Q: The target is a DUF3168 domain-containing protein from Phycisphaerales, with this sequence: MSAVVVRLANAVAAALNSEPLAPGLVAVREYMPLFDLGKIGADAQVIVSPGGLVVTPVSRSHAHFDFSVEISVQRRVSHEDTDQIDAMFGLVERIEDRLRQKELDSMPEAQWIGSEHEPFMPVEHLERMSVFTAVMTITYRVRRQTG

The starting minibinder is: SRYYYASDNRARILEQLELVLEVFAERIAAASPGERARLERLKRGVEEVRDEVRSGRADNETYKRLYDIMKAFQ

This is the structural model for those sequences.
């Protein structure tokens, strides 16, 4: 039986792949958001990784279990190509839109409760390495873990 | 430098490495004897990476090894 956060990452990747985010783009679930920059090419790469867990007690017998996943979005682009950089921000927004306030088909007990992301990527990645990088953290509250 | 982790926050990297080590332990407990030996070698590799990150000694070769381990683990 897979850990809940691993099941969540799988479910999020499946949701992102339910229809194309971009031609040929497939979100891949990995245990860590590690990058081989030599393999990042002209097509965007989307990696979904397990994140963390925050448990918030609400009574003696109940607690909120808030699991997160990390979604990294990367593509080789020139820092001077503002049209492609803008397109990558658009892709990031589409990913968030697809997940926001939606049930995950393969894990309906998980409720989307928030997302955090930086609208500006690390400048060193783009200007020194010609790689656009964006990382999002998406949080789900999971119910009925005993039931 | 060709390999890196998406975040340079050491504490977050260490939290993720601990999660990965727990996933390894679960897979090892369920594995056949032959598969167990392979998984234990990979897990030890992750533990070595954790030690290098914890001590501030991690570099590109550290993250290349981690990348290769995680690709082998899937």

A: All structures and binding outcomes here are computed rather than measured.

Q: Is the binder mutant R2→Q + I13→E predicted to bind less or more avidly than the starting template?

A: Less avidly. It removes a positive charge from a loop and puts an acid in place of a hydrophobic residue in helix 1. Neither version docks reliably, so contacts cannot explain the loss.

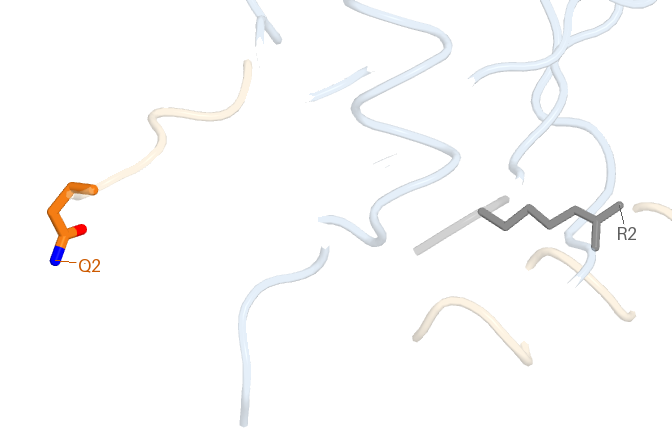
R2→Q with the old binder overlaid on the new pose, old side chain gray and new orange; target residues, blue in close-ups, are too distant to appear. These views use one predicted model apiece and draw its polar contacts as dashes; the text follows the consensus of the predictions, so the two can differ.

Q: Does R12→W + Y67→W enhance binding?

A: No, it reduces predicted binding. With bulky tryptophans in helices 1 and 3, the binder still has no dependable placement.

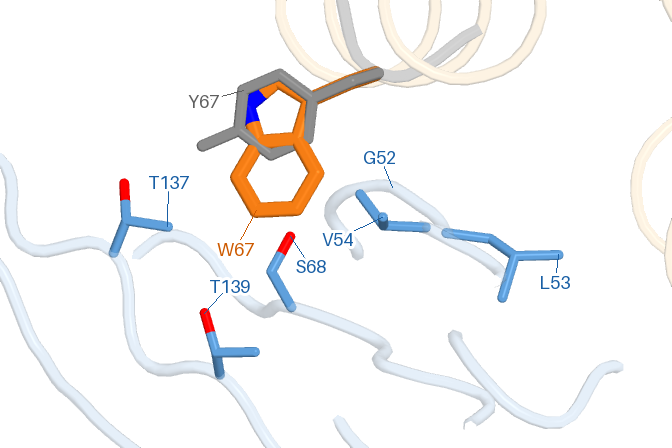
Y67→W near target L53, V54 and T137, with the old binder overlaid on the new pose.

Q: Would dropping Y4→Q + F73→K mean missing a better binder?

A: No, predicted binding declines. Aromatic rings in the strand and helix 3 give way to flexible polar side chains, and docking stays uncertain.

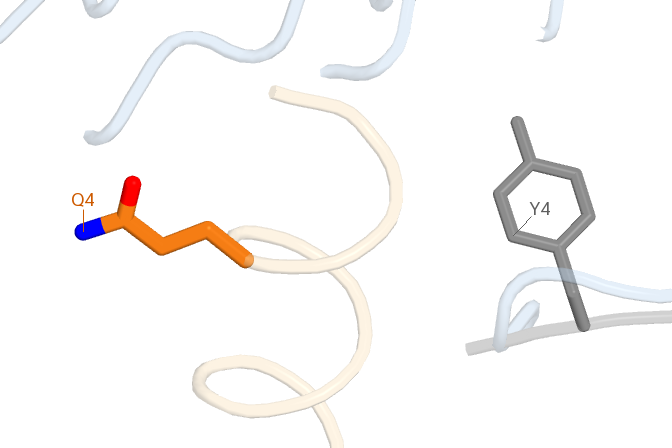
Y4→Q in overlaid binders, with no target residue nearby.

Q: What does R12→Y + Q74→W do to affinity?

A: It lowers predicted affinity. The mutant adds rings to helix 1 and the C-terminal tail without settling into a clear binding mode.

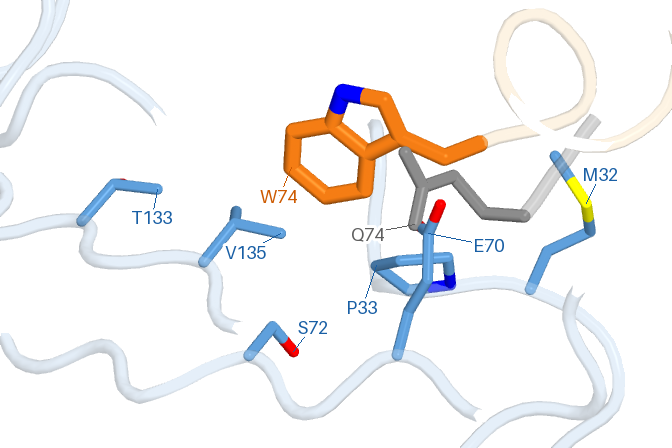
Q74→W in overlaid binders, near target M32, P33 and E70.

Q: Would A6→F + L19→K be preferred over the template?

A: No, the template is expected to bind better. A small loop residue grows bulky and a helix 1 leucine becomes charged, but the placement is too uncertain to interpret.

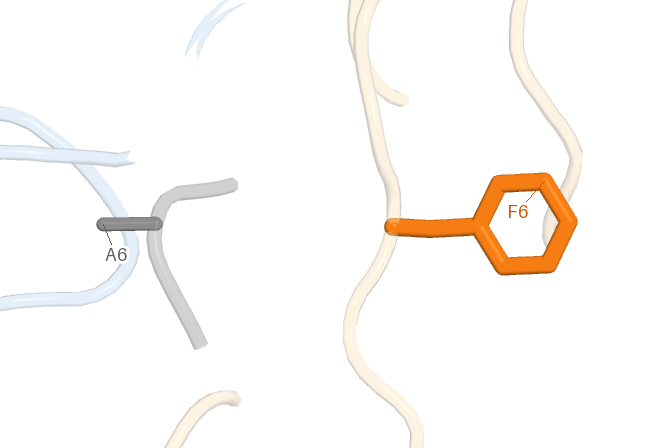
A6→F in overlaid binders, with no target residue nearby.

Q: Does R12→T + L19→A bind less or more avidly?

A: Less avidly, by prediction. Both helix 1 side chains shrink, and there are no trustworthy contacts to compare.

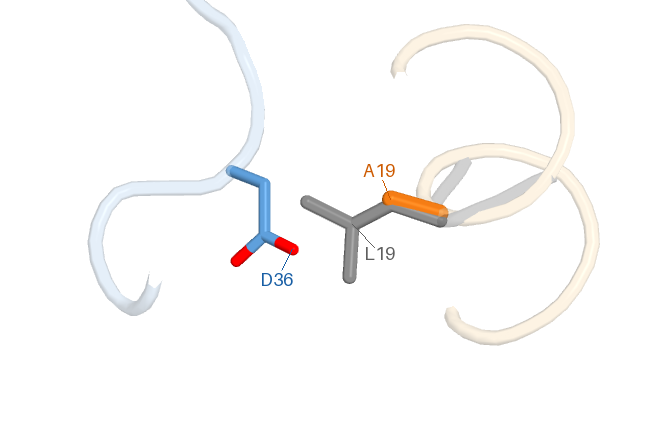
L19→A in overlaid binders, near target D36.

Q: Does A6→S + L66→F enhance binding?

A: No, modelled binding weakens. The loop gains a hydroxyl and helix 3 a ring, while the interface remains undefined.

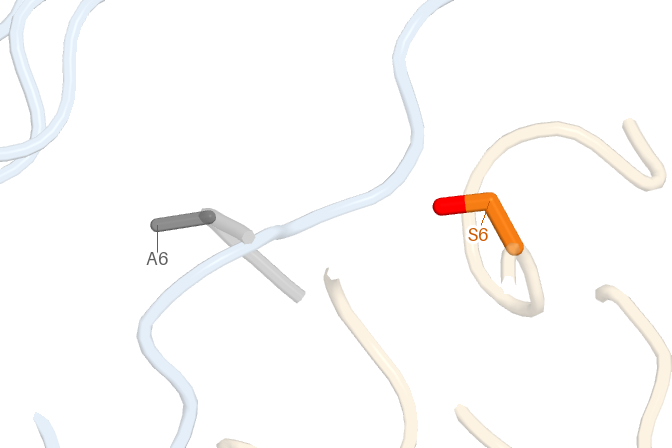
A6→S in overlaid binders, with no target residue nearby.

Q: If I skip Y4→W + F73→Y, do I miss a better binder?

A: No, computed binding declines. The strand and helix 3 positions both stay aromatic but grow larger, again without a convincing fit to the target.

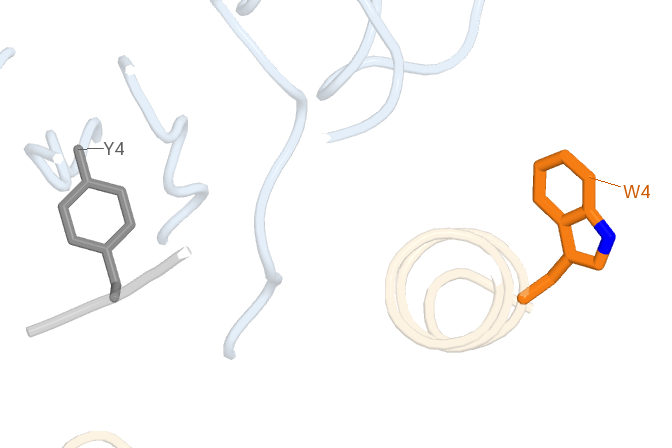
Y4→W in overlaid binders, with no target residue nearby.

Q: What does Y4→F + Q16→K do to affinity?

A: It raises predicted affinity greatly, and this mutant becomes the template. A defined interface now appears. In the binder's strand, F4 forms a backbone hydrogen bond with target F35 and nestles against target F35, L37, I40 and H125. This largely hydrophobic pocket may suit a ring without tyrosine's hydroxyl.

In helix 1, binder K16 forms a salt bridge with target E70 and hydrogen bonds to target S49 and the P50 backbone. Either change, or both, could drive the gain.

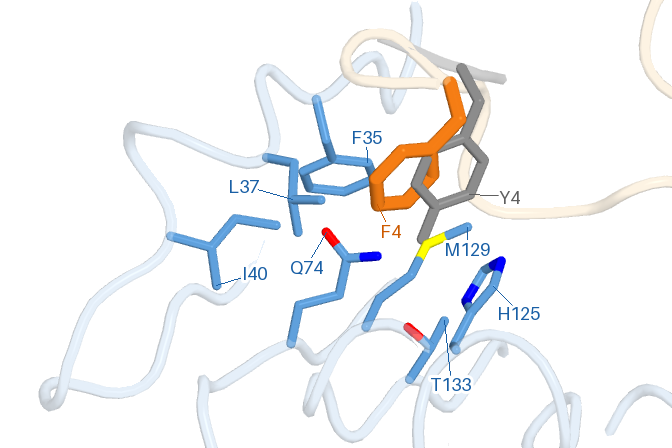
Y4→F among target F35, L37, I40 and H125.

Q: Would L19→N + E26→P be preferred over this new template?

A: No, the template is predicted to bind better. In helix 1, L19 lies against target S2, V5 and P50, whereas N19 meets target G51 and bonds to its backbone. Binder P26 loses the glutamate's hydrogen bond to target S2 and only grazes target A3. Binder Y67 also leaves target F35. Lost packing and proline's tendency to disrupt helices are both plausible causes.

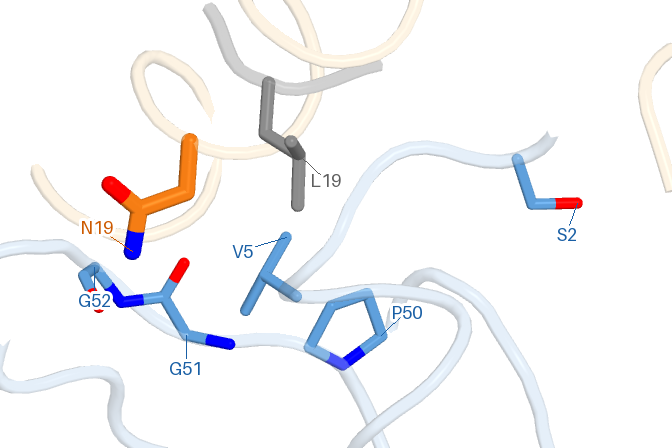
L19→N near target S2, V5, P50 and G51.

Q: Does L66→V + F73→M bind less or more avidly?

A: Less avidly in the model. In helix 3, L66 reaches target M32 and L34, but the shorter valine reaches only L34. Binder M73 keeps the phenylalanine's contact with target Y31. Binder R2, Y67 and M70 also lose packing, suggesting a looser fit overall.

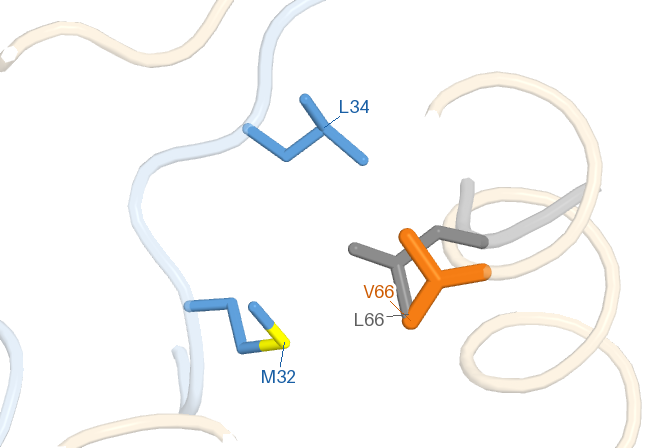
L66→V beside target M32 and L34.

Q: Does S1→E + I13→R enhance binding?

A: No, it reduces predicted binding. The binder's first residue only brushes target L37 either way, and position 13 in helix 1 makes no lasting contact. Binder E26 loses its hydrogen bond to target S2, but contacts at the changed sites explain little.

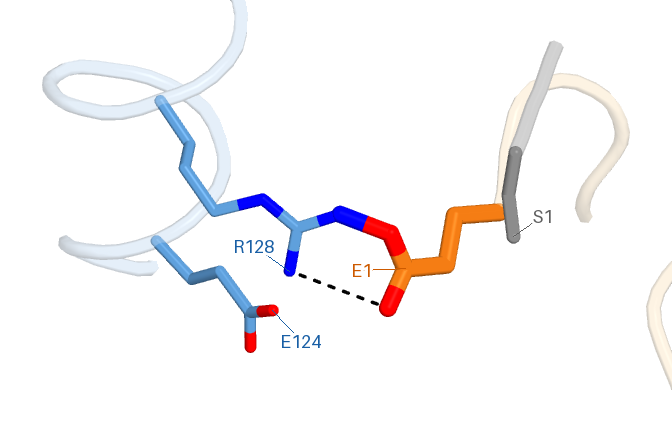
S1→E with target E124 and R128.

Q: I'm tempted to drop R2→L + V20→W. Would I miss a better binder?

A: No, predicted binding declines. In the binder's opening loop, L2 keeps the backbone bond to target L37 and rests against target L37 and M129, but gives up arginine's salt bridge to target D36. In helix 1, V20 contacts target M32, while W20 also reaches target P50 and Y31, bonding to the latter's backbone.

Binder S1 gains a hydrogen bond to target D36, but binder V23 loses target Y31 and binder E26 loses its bond to target S2. The large ring may win its contacts at its neighbours' expense.

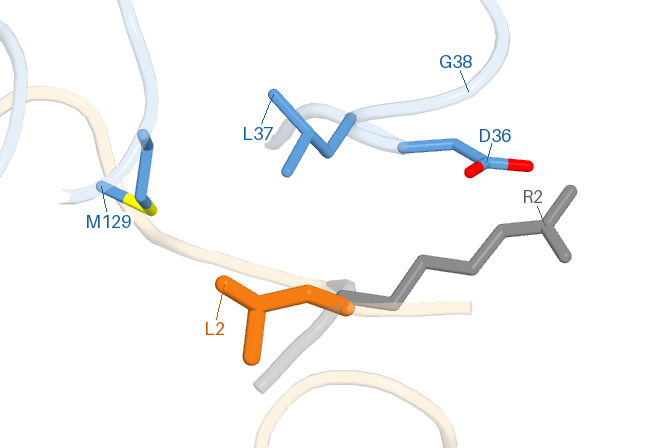
R2→L near target D36, L37 and M129.

Q: What does Y3→K + F4→H do to affinity?

A: It lowers predicted affinity sharply, and the binder no longer docks reliably. In the template's strand, Y3 lies against target D36 and F4 occupies the hydrophobic pocket. The more polar histidine probably suits that pocket poorly, though the lysine may share the blame.

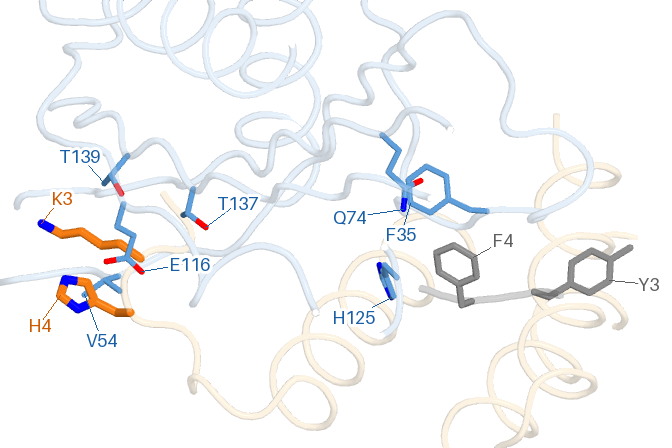
Y3→K + F4→H laid onto the template's pose, with target residues including F35, Q74 and H125.

Q: Would Y5→F + R10→L be preferred over the template?

A: Yes, it is predicted to bind far better and becomes the template. In the strand, Y5 contacts target M32, P33 and L34; F5 keeps M32 and L34, nonpolar neighbours that may favor losing the hydroxyl. Position 10 in helix 1 has no stable target contact before or after.

Binder S1 gains a hydrogen bond to target D36, while binder R2 trades its salt bridge there for packing against target L37. Binder A6 loses packing with target F35, and binder D8 approaches the like-charged target E124. These mixed shifts do not readily explain so large a gain.

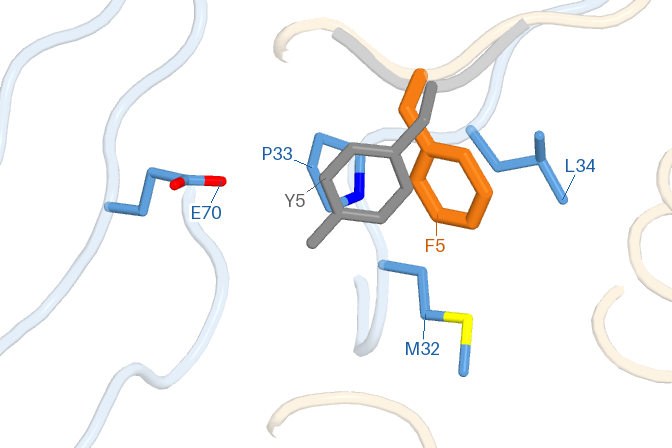
Y5→F beside target M32, P33 and L34.

Q: Does F4→V + S32→D bind less or more avidly than that template?

A: Less avidly, by prediction. Binder V4 keeps the backbone bond to target F35 and still touches target L37 and H125, but loses the ring's packing against target F35, I40 and M129. Binder R2 returns to target D36, and binder S1 loses its bond there. The binder's loop position 32 makes no steady contact either way, so an underfilled pocket is the likelier cause.

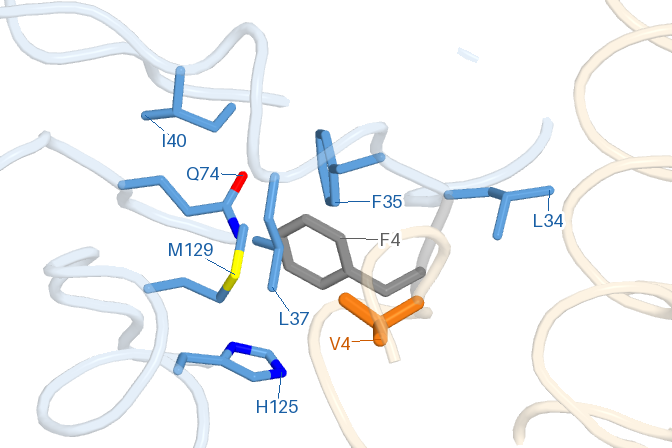
F4→V among target F35, L37, I40, H125 and M129.

Q: Does R12→Y + T62→S enhance binding?

A: Yes, it enhances predicted binding, and both changes join the template. In helix 1, R12 forms salt bridges with target E70 and E118. Y12 instead lies against target P33 and E70 and hydrogen bonds to E70, so its ring may add packing while keeping a polar link. Binder K16 loses its bond to the target P50 backbone.

Position 62 in helix 3 has no persistent target contact, but its contribution cannot be excluded. R12→Y fares worse alongside Q74→W in the starting design, so context appears to matter.

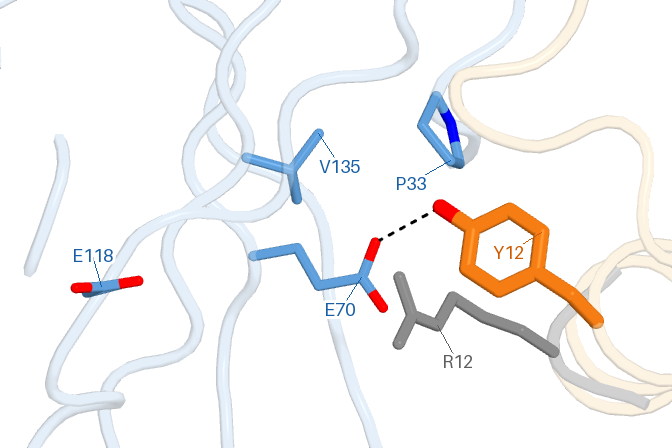
R12→Y near target P33, E70 and E118.

Q: Would leaving out Y12→T + E26→D mean missing a better binder?

A: No, computed binding declines. Both helix 1 side chains shorten. Binder T12 only skims target E70, losing the tyrosine's packing and hydrogen bond. Binder D26 loses the glutamate's bonds to target S2 and the A3 backbone, suggesting that reach matters even when charge is kept. Binder R27 also loses its bond to target Y31, and new contacts from binder Y3, A6 and K16 apparently fail to compensate.

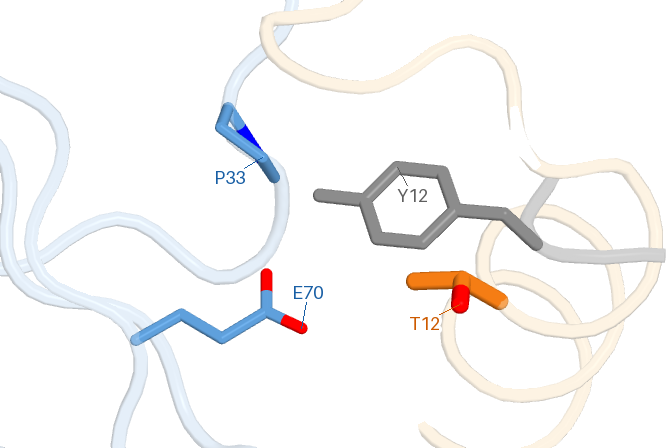
Y12→T beside target P33 and E70.

Q: What does L17→V + Y63→K do to affinity?

A: It lowers predicted affinity greatly. In helix 1, L17 sits against target M32, which valine scarcely reaches. Position 63 in helix 3 only grazes target L34 with either side chain. Binder S1 loses its bonds to target D36 and G38, and binder R2 shifts its side chain from target L37 to D36. The changes might also disturb the binder's own helical packing, since the direct losses look modest for such a drop.

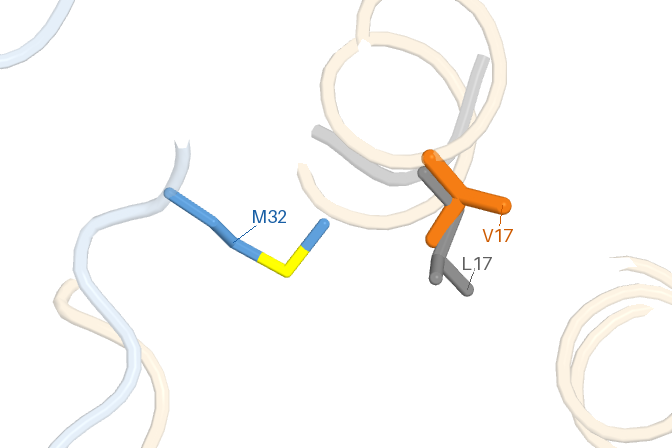
L17→V beside target M32.

Q: Which design comes out best overall?

A: The template carrying Y4→F + Y5→F + R10→L + R12→Y + Q16→K + T62→S. It is predicted to bind far better than the start, with a confidently modelled interface. Its sequence is: SRYFFASDNLAYILEKLELVLEVFAERIAAASPGERARLERLKRGVEEVRDEVRSGRADNESYKRLYDIMKAFQ

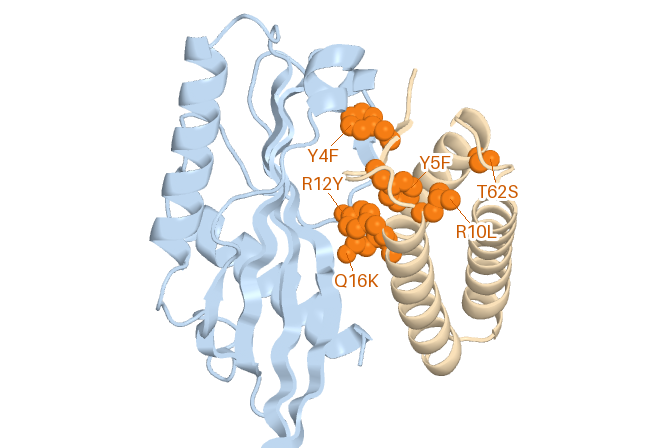
The final complex, target pale blue and binder pale orange, with side chains that differ from the start as orange spheres.

Q: What does this target want from a binder?

A: The predictions favor an extended segment whose backbone, at binder positions 2, 4 and 6, pairs with target L37, F35 and P33. Phenylalanine is favored at binder position 4, in the pocket of target F35, L37, I40, H125 and M129, and at position 5, against target M32 and L34.

From the helices, they favor hydrophobic side chains with enough reach: binder L17 and L66 on target M32, and binder L19 on target P50, with binder V20, V23 and F73 around target Y31. They also favor polar partners, namely binder Y12 and K16 for target E70, and binder E26 for target S2 and A3.

They disfavor smaller or more polar residues at binder position 4, shortened side chains at 12, 17, 26 and 66, tryptophan at 20 and proline at 26. Every mutant pairs two changes, so each single-position preference remains an inference.